Reshaping an antibody against a GntR family regulator

A small alanine, set between two glutamates near the end of a helix, lies at the middle of the surface we are looking at. Our target is a GntR family transcriptional regulator from Pseudomonadota, possibly just one domain of it, and our binder is an antibody Fv.

Here is the target: MFDIQPSSPTPIYRQVIDQVRRLVAGGQLRACDELPSVRSVAERHAINPMTVSKAYSLLEAEGLLTRRRGVGMAVAEGARPAHPPSDRLALLQPALDAAAQQAAQLGLPRETVLQAFDTALRALLTDPKSTP

And here is the starting design: VH: QVQLTESGPGLVAPSQSLSITCTVSGFSLTDLNVHWVRQPPGKGLEWLVVIITDGSAFYNSALKSRLSISKDNSKSQVFLKMNSLQTDDTAMYYCARLTRGAYWGQGTTLTVSS VL: DIELTQSPATLSVTPGDSVSLSCRASQSISDALHWYQQKSHESPRLLIKYASELESGIPSRFSGSGSGTDFTLSINSVETEDFGMYFCQQFYELPWTFGGGTKLEIK

Modelled complex:
């Protein structure tokens, strides 16, 4: 479920928080869906379980997650509904702006950058025919 | 139905300690978190702390050395303690449940004065 | 700490007017921003979640927009019950912080 980059300048607990929030906003995690256990995430990604626990506790504090008796963490009942694609694009925009600035600094041709990003998207997305 | 009620000392001398109790009803402290927020007279809101369901807490770092929070799940009570009070700690103190809606207590006024 | 700067500090309007209140963050906070209303001698009331999601029970004349650093609360056709203080609050990182508020008052 998570893509953890230990070498990123973004702290690992922040990476977990941001990914849960995007998955909920996109409708891929829905109300009452269970998150992987702290132990499972820590073992899979070879990270400190306290870091995962911190992320989950902060998400519980904001009300996006809730503890379920005998299970662990789940998406809270009444969690934010999935947003339409146009609203969700605003959540992606800061990353797009940063990538575009770096591409310009590297002197990359526009078409080269677009093709590289399209390739990356095709590796992650499963339905290209929904693109108009 | 969901209700939070703060009770505290009202007036406290400088350098003393504050102890405020939040009593909740309509939900269980084993299910939902409780926050503390204060508001100095005529000023904005300052978030202080959250206690989460397992009893762990996250504090406002500016106040962390002076704050402690605890709860008694069986009594439906949350306890906030603040040490070394100064006159600028004078404020309305609220406890709140900010999950599945937002429910705030009426607040309790603390005045720190000689 | 992430600072939230609200403007204007005061907005004087006539009922029926439409208004926009601004909240600007000192760093990007994605959409991790709530809007609250607070009337005199009352506790805060949540209006908007995650910058744009209307809280249950809040009239549809309220709406929110923005992400990153610039956020707007809009009230279409202000009613007399809408006068009071409005605060934004970020929950992107600790400590959670509030803006200084905008007072909406009758002209």
């Amino acid at each position: 479920m998570f893509d953890i980059q230990p070498s990123s300048p973004t702290p690992i607990y922040r990476q977990v928080i941001d990914q849960v929030r995007r998955l909920v906003a996109g409708g891929q995690l829905r109300a009452c869906d269970e998150l992987p256990s702290v132990r499972s995430v820590a073992e899979r990604h070879a990270i400190n379980p306290m870091t995962v626990s911190k992320a989950y506790s902060l998400l519980e504090a904001e009300g996006l997650l809730t503890r379920r008796r005998g299970v662990g963490m789940a998406v809270a009942e009444g969690a934010r509904p999935a947003h339409p694609p146009s609203d969700r694009l605003a959540l992606l925009q800061p990353a797009l702006d940063a990538a575009a600035q770096q591409a310009a600094q590297l002197g990359l041709p526009r078409e080269t950058v677009l093709q590289a990003f399209d390739t990356a998207l095709r590796a992650l997305l499963t339905d290209p025919k929904s693109t108009p | 139905q969901v209700q939070l009620t703060e009770s505290g000392p009202g007036l406290v001398a400088p350098s003393q300690s504050l102890s405020i109790t939040c009593t909740v009803s309509g939900f269980s402290l084993t299910d939902l978190n409780v926050h503390w927020v204060r508001q100095p007279p005529g000023k904005g809101l300052e978030w202080l702390v959250v206690i989460i369901t397992d009893g762990s807490a996250f504090y406002n770092s500016a106040l962390k050395s002076r704050l402690s929070i605890s709860k008694d799940n069986s009594k439906s009570q949350v306890f906030l303690k603040m040490n070394s009070l100064q006159t600028d700690d004078t404020a309305m103190y609220y406890c709140a449940r900010l999950t599945r809606g937002a429910y705030w207590g009426q607040g309790t006024t603390l005045t720190v004065s000689s | 700490d992430i600072e939230l700067t609200q403007s204007p500090a005061t907005l004087s309007v006539t009922p029926g007017d439409s208004v926009s209140l601004s909240c600007r963050a000192s760093q990007s906070i994605s959409d991790a921003l709530h809007w609250y209303q607070q009337k005199s001698h009352e506790s805060p009331r949540l209006l908007i979640k995650y910058a744009s999601e209307l809280e249950s029970g809040i009239p549809s004349r309220f709406s929110g927009s923005g992400s990153g650093t610039d956020f707007t609360l809009s009230i279409n056709s202000v009613e007399t019950e809408d006068f009071g203080m409005y605060f934004c609050q970020q929950f992107y990182e600790l400590p959670w912080t509030f803006g200084g508020g905008t007072k909406l008052e009758i002209k």

All structures and binding effects here are model predictions, so experiments might show something different. Numbering runs sequentially along each chain. Antibody residues carry VH or VL, and residues without a prefix belong to the target.

That alanine is A61, and its neighbors are E60 and E62. At the start, VH meets this helix and the nearby strand residue R67, while VL reaches E62 and the arginines R14 and R80, with R21 close by. Each design is made from the best design so far and compared with it.

We begin with VH N33->M, in CDR-H1, where the asparagine hydrogen-bonds to the backbone of E60. For this variant, binding to the target probably deteriorates, and we keep the starting design. The methionine cannot be placed with confidence, so we have no contacts to read. Its long side chain may need more room than there is against the helix.

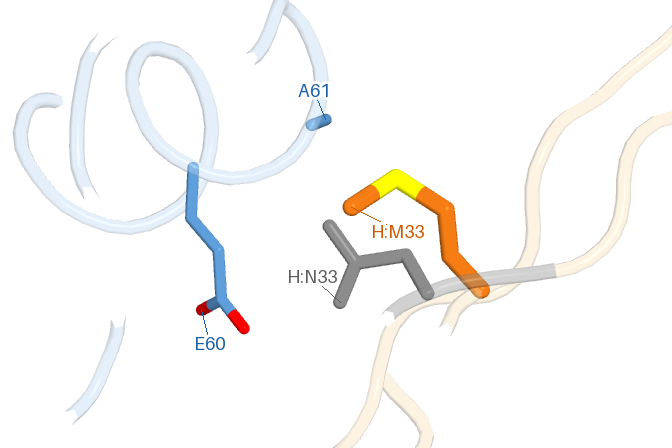
VH N33->M beside E60 and A61, with the old side chain gray, the new one orange and target residues blue. Here and below, any dashes link polar atoms that lie close in one sampled model; only those that persist from model to model count as bonds in the text.

Next is VH T53->L, in CDR-H2, where the threonine hydrogen-bonds to E60. Predicted affinity falls relative to the starting design, which stays. Again no reliable arrangement emerges. Leucine is larger and has no hydroxyl, so it is plausibly a poor neighbor for a glutamate.

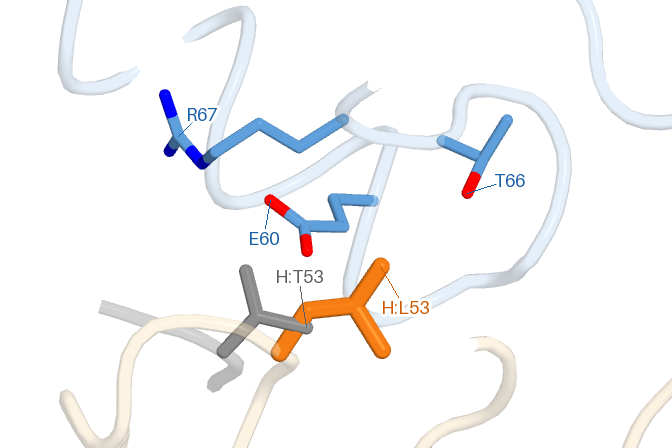
VH T53->L with target residues E60, T66 and R67.

One position back, VH I52->V shortens a side chain that rests against S57. Modelled binding is about unchanged, and the substitution is not kept. The valine lies against E60 and A61 instead, while VL Y50 and VL F91 lose contact with E62 and VL Y92 loses its backbone bond to R14. The contacts do not explain why those losses cost so little.

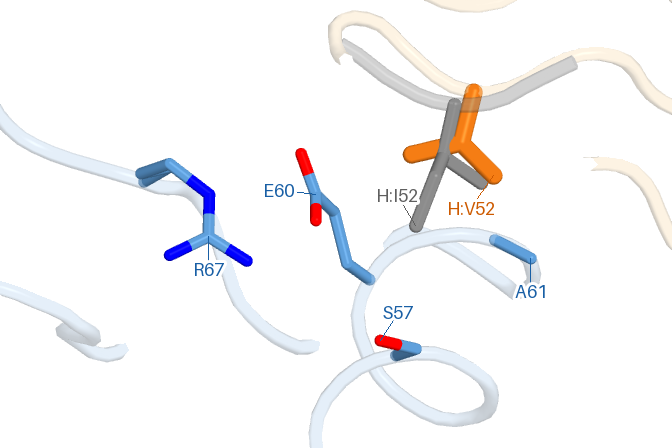
VH I52->V with S57, E60, A61 and R67.

Now consider VL A32->L, in CDR-L1, where the alanine only grazes R21. This mutant shows enhanced binding in the prediction and becomes the best design so far. The leucine lies against R21, the backbone of VL Y92 gains a hydrogen bond to that arginine, and VH I52 reaches E60, although VL Y50 loses its bond to E62. Arginine has a long hydrocarbon stem, and leucine probably fills space beside it that alanine leaves empty.

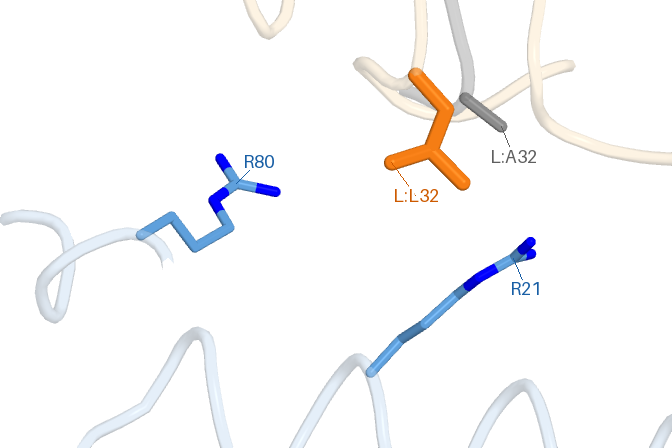
VL A32->L with R21 and R80.

In CDR-L2, VL Y50->L replaces a tyrosine that leans on R80. Binding probably deteriorates sharply, so the tyrosine stays. The leucine still touches R80 and makes a backbone hydrogen bond with it, but VL D31 loses L91 and the backbone of VL F91 loses its bond to R21. A flat aromatic ring may suit the arginine's charged end better, and may help hold the neighboring loops in position.

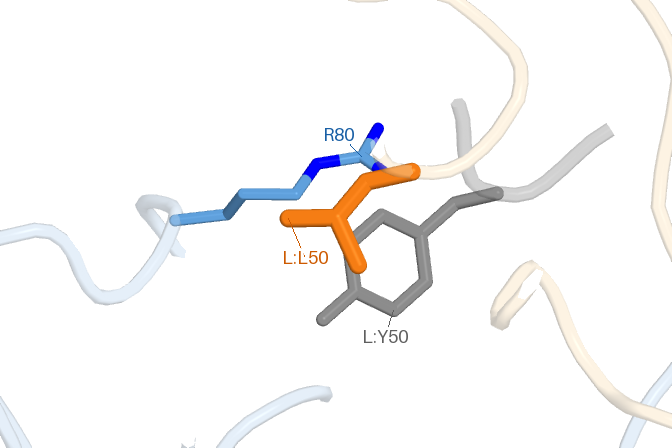
VL Y50->L with R80.

We return to the asparagine that bonds to the E60 backbone, with VH N33->T. Predicted affinity rises relative to the best design so far, and we carry the threonine forward alongside VL L32. That hydrogen bond gives way to close contact with E60 and A61. VH V50 now meets A61, VH T53 settles against E60 and VH F58 reaches K54, while VH I52 leaves E60 and A61. Taken with the methionine result, this suggests a tight space that suits a compact side chain.

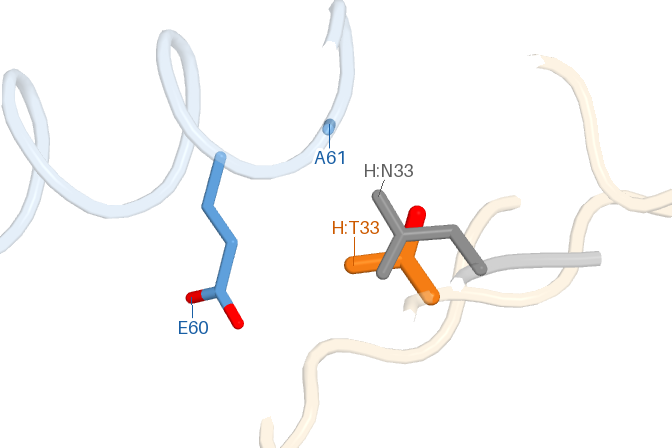
VH N33->T with E60 and A61.

Here is a pair, VL S28->N + VL Y92->K. The serine, in CDR-L1, just brushes P94, and the tyrosine, in CDR-L3, bonds to R21 through its backbone. Modelled binding deteriorates, and neither substitution is kept. The asparagine rests on P94, and the lysine retains the backbone bond. A positive charge near R14 and R21 could be unfavorable, but this design alone cannot separate the two changes.

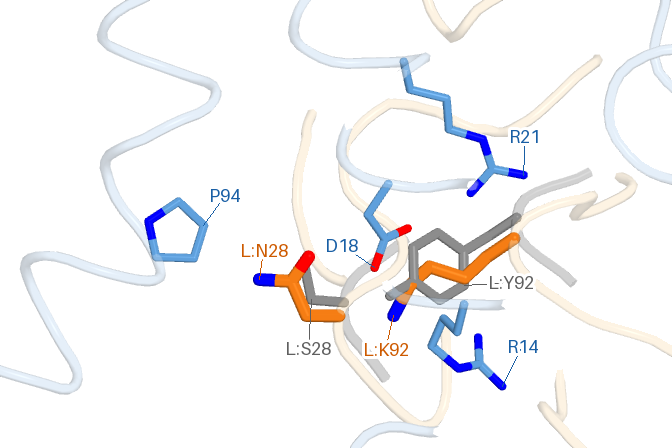
VL S28->N + VL Y92->K with R14, D18, R21 and P94.

VL W96->F changes the CDR-L3 tryptophan that covers A61 and E62. This mutant's predicted binding is diminished, so we keep the tryptophan. The phenylalanine touches only E62, and VH T33 also leaves A61, though VH I52 reaches it. VH F58 loses K54, and VL F91 loses its bond to R21. The smaller ring may fill the space where VH and VL meet the helix less well.

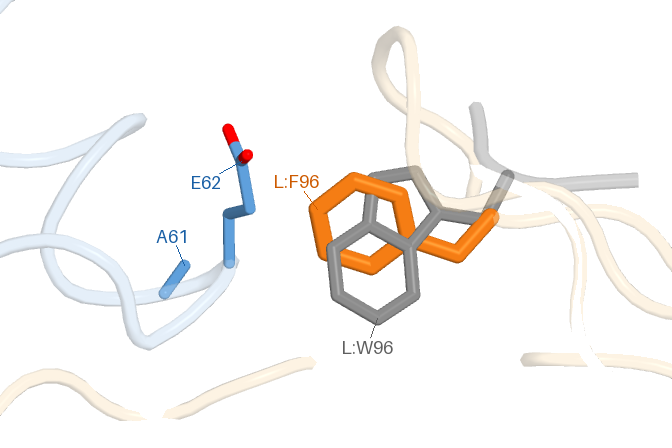
VL W96->F with A61 and E62.

With VH I52->T, we revisit the isoleucine against S57. Binding probably persists unchanged, and the best design so far stands. The threonine keeps the S57 contact. Since valine is also tolerated, a modest branched side chain seems sufficient here, polar or not.

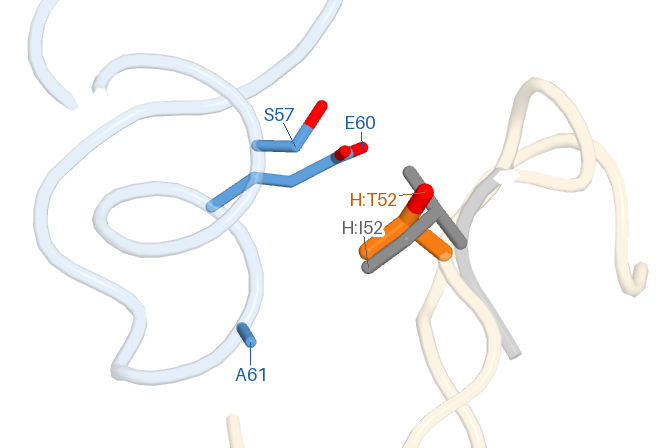
VH I52->T with S57, E60 and A61.

VL F91->L alters a CDR-L3 residue that lies against E62 and bonds to R21 through its backbone. Affinity is predicted to fall, and the phenylalanine stays. Leucine preserves the backbone bond but loses E62, which suggests that the ring's reach toward the glutamate matters.

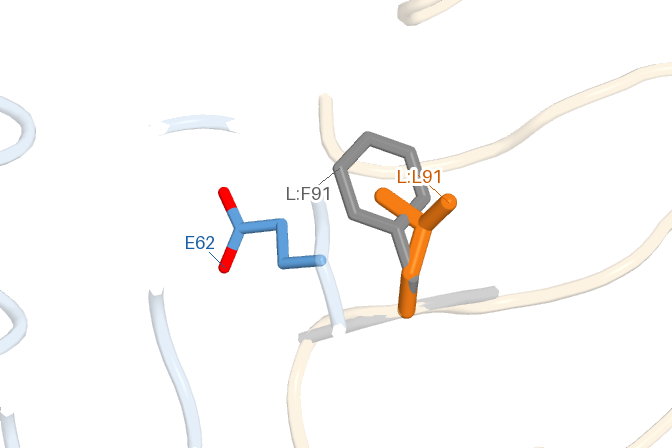
VL F91->L with E62.

Now we take VL S28->N alone, at the serine that brushes P94. Relative to the best design so far, modelled binding holds steady, and the substitution is not adopted. The asparagine also only skims P94. That makes VL Y92->K the likelier cause of the earlier pair's decline.

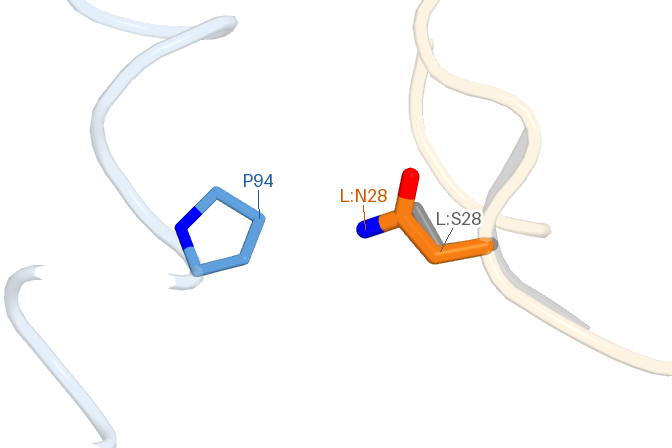
VL S28->N with P94.

In CDR-H3, VH T99->F replaces a threonine that touches the loop residue G63. The mutant's predicted binding is preserved, and we stay with threonine. The ring spreads across A61, E62 and G63, VH I52 reaches A61, and VH R100 gains contact with G63 and a hydrogen bond to T66. There seems to be room for a large side chain, but the contacts do not tell us why it brings no benefit.

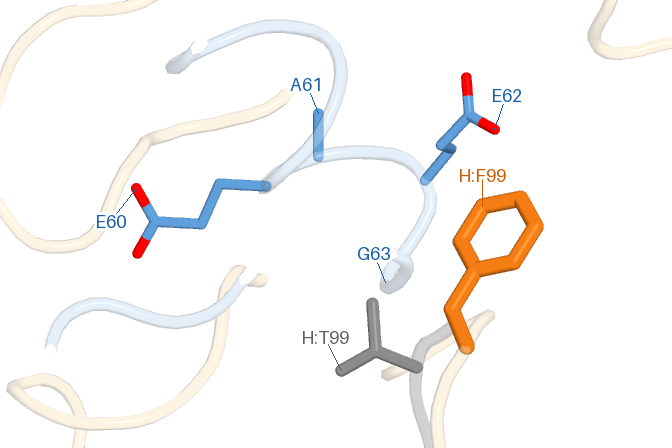
VH T99->F with E60, A61, E62 and G63.

Next comes VH T53->S + VL S28->N. The threonine touches and hydrogen-bonds to E60, and the serine is at the edge of P94. Binding probably stays about the same, and the pair is not kept. VH S53 bonds to E60 through both side chain and backbone, and VL N28 rests on P94. VH I52 gains E60 and A61, while VH T33 and VL W96 leave A61 and VH F58 leaves K54. Set beside the leucine result, this suggests that a small hydroxyl-bearing residue is what suits VH position 53.

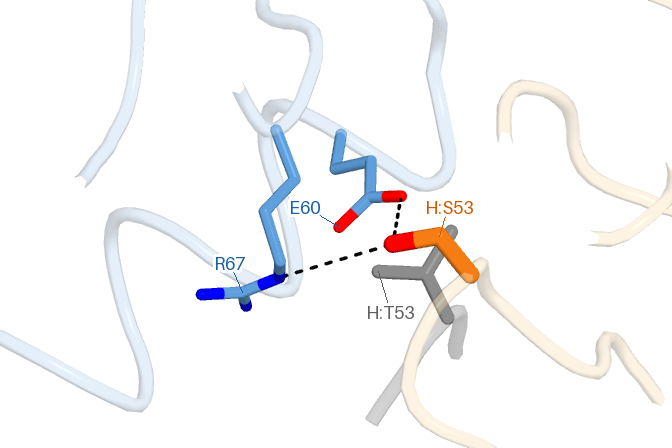
VH T53->S with E60 and R67.

VH I52->F + VL W96->L changes both the isoleucine against S57 and the tryptophan over A61 and E62. Predicted affinity falls steeply, and both original residues stay. Neither new side chain can be located with confidence. Crowding at VH position 52 and a gap at VL position 96 are both plausible, and we cannot divide the blame.

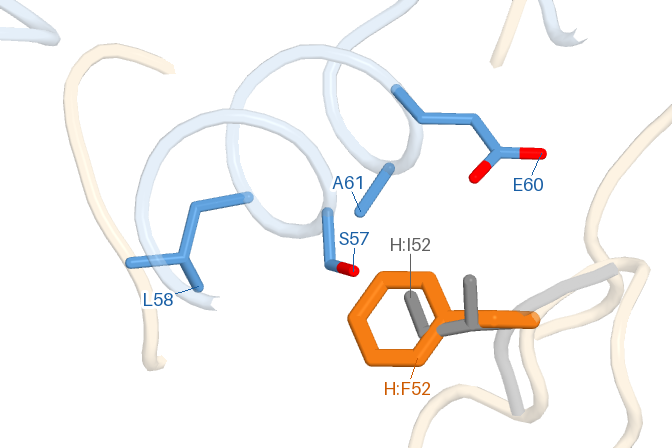
VH I52->F with S57, L58, E60 and A61.

Consider now VL S28->N + VL Y92->D, again at the serine near P94 and the tyrosine whose backbone bonds to R21. Modelled binding improves, and this becomes the best design so far, with both substitutions carried forward. The asparagine rests on P94. The aspartate forms salt bridges with R14 and R21, and its backbone hydrogen-bonds to both, although the like-charged D18 is close. Since VL S28->N alone changes little, and the same pair with lysine does worse, the gain most likely comes from a negative charge meeting the arginines.

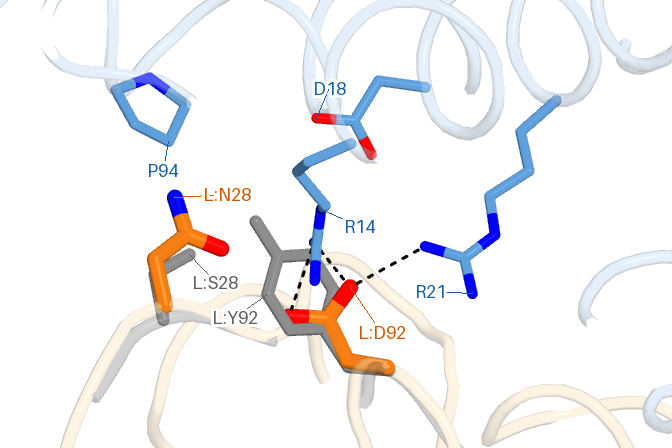
VL S28->N + VL Y92->D with R14, D18, R21 and P94.

VL F91->G removes the side chain from the residue that contacts E62 and makes a backbone bond to R21. This mutant's computed binding is diminished, so phenylalanine remains. Glycine scarcely reaches either target residue. As with leucine, losing the ring against E62 is a likely cost, and glycine may also loosen the loop.

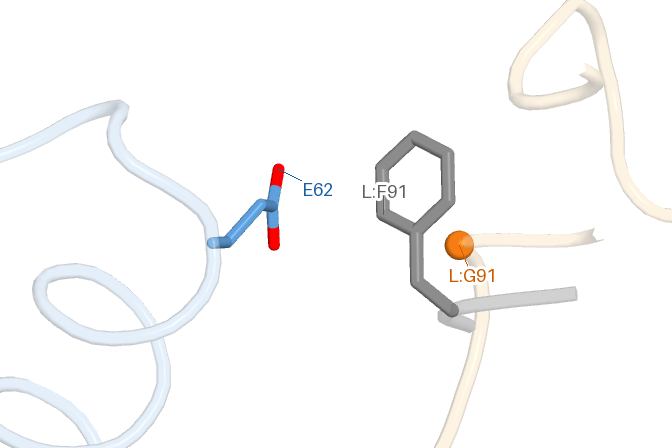
VL F91->G with E62.

In VH T53->S + VL W96->F, the threonine being replaced hydrogen-bonds to E60 and R67, and the tryptophan covers A61 and E62. Binding probably deteriorates, and the pair is dropped. The serine bonds to E60 but not R67, and VH T33 loses A61 and VH F58 loses K54, though some new VH contacts appear. The earlier designs point toward VL W96->F as the cause. Yet here the phenylalanine touches both A61 and E62, so contacts alone do not account for the preference for tryptophan.

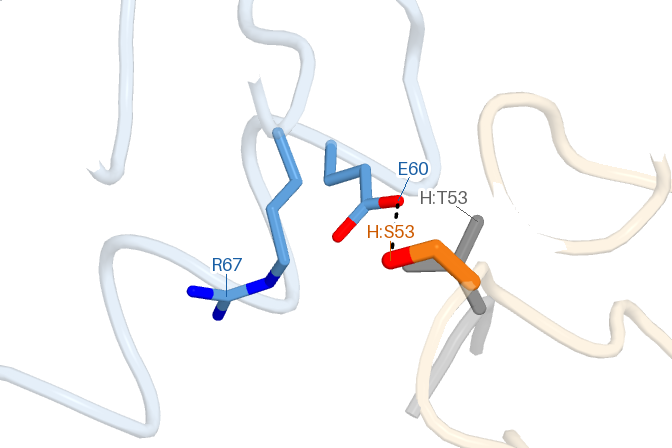
VH T53->S with E60 and R67.

The best design overall therefore carries VH N33->T + VL S28->N + VL A32->L + VL Y92->D. It is predicted to bind far better than the starting design, and its interface is modelled with confidence.

Here is its sequence: VH: QVQLTESGPGLVAPSQSLSITCTVSGFSLTDLTVHWVRQPPGKGLEWLVVIITDGSAFYNSALKSRLSISKDNSKSQVFLKMNSLQTDDTAMYYCARLTRGAYWGQGTTLTVSS VL: DIELTQSPATLSVTPGDSVSLSCRASQNISDLLHWYQQKSHESPRLLIKYASELESGIPSRFSGSGSGTDFTLSINSVETEDFGMYFCQQFDELPWTFGGGTKLEIK

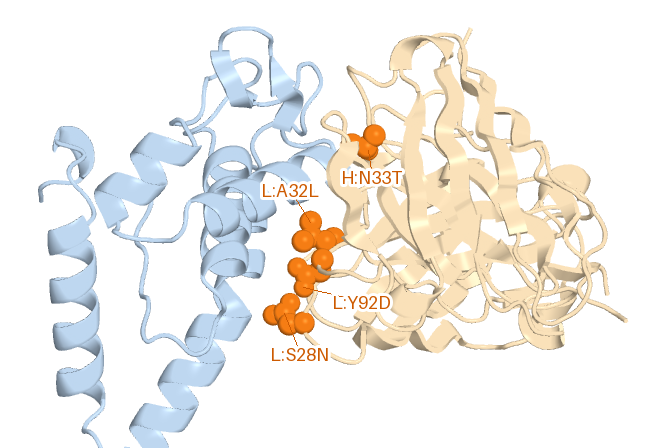
The whole final complex, with the target pale blue, the binder pale orange and the side chains that differ from the start as orange spheres.

So what does this target want from a binder? Along the helix carrying E60, A61 and E62, the predictions favor compact VH residues and aromatic VL residues: threonine at VH 33, threonine or serine at VH 53, a modest branched side chain at VH 52, phenylalanine at VL 91 and tryptophan at VL 96. At the arginines, they favor leucine at VL 32 against R21, aspartate at VL 92 for R14 and R21, and tyrosine at VL 50 against R80.

Salt bridges from VH D54 to R67, VL D31 to R80 and VL E93 to R14 round out the modelled interface, as do VH F58 and VL L94 against L58, though none of these is tested by substitution. VH 99 and VL 28 appear tolerant of the changes tried. The predictions argue against long or bulky side chains at VH 33 and VH 53, a positive charge at VL 92, and shrinking the aromatic residues at VL 50, VL 91 and VL 96.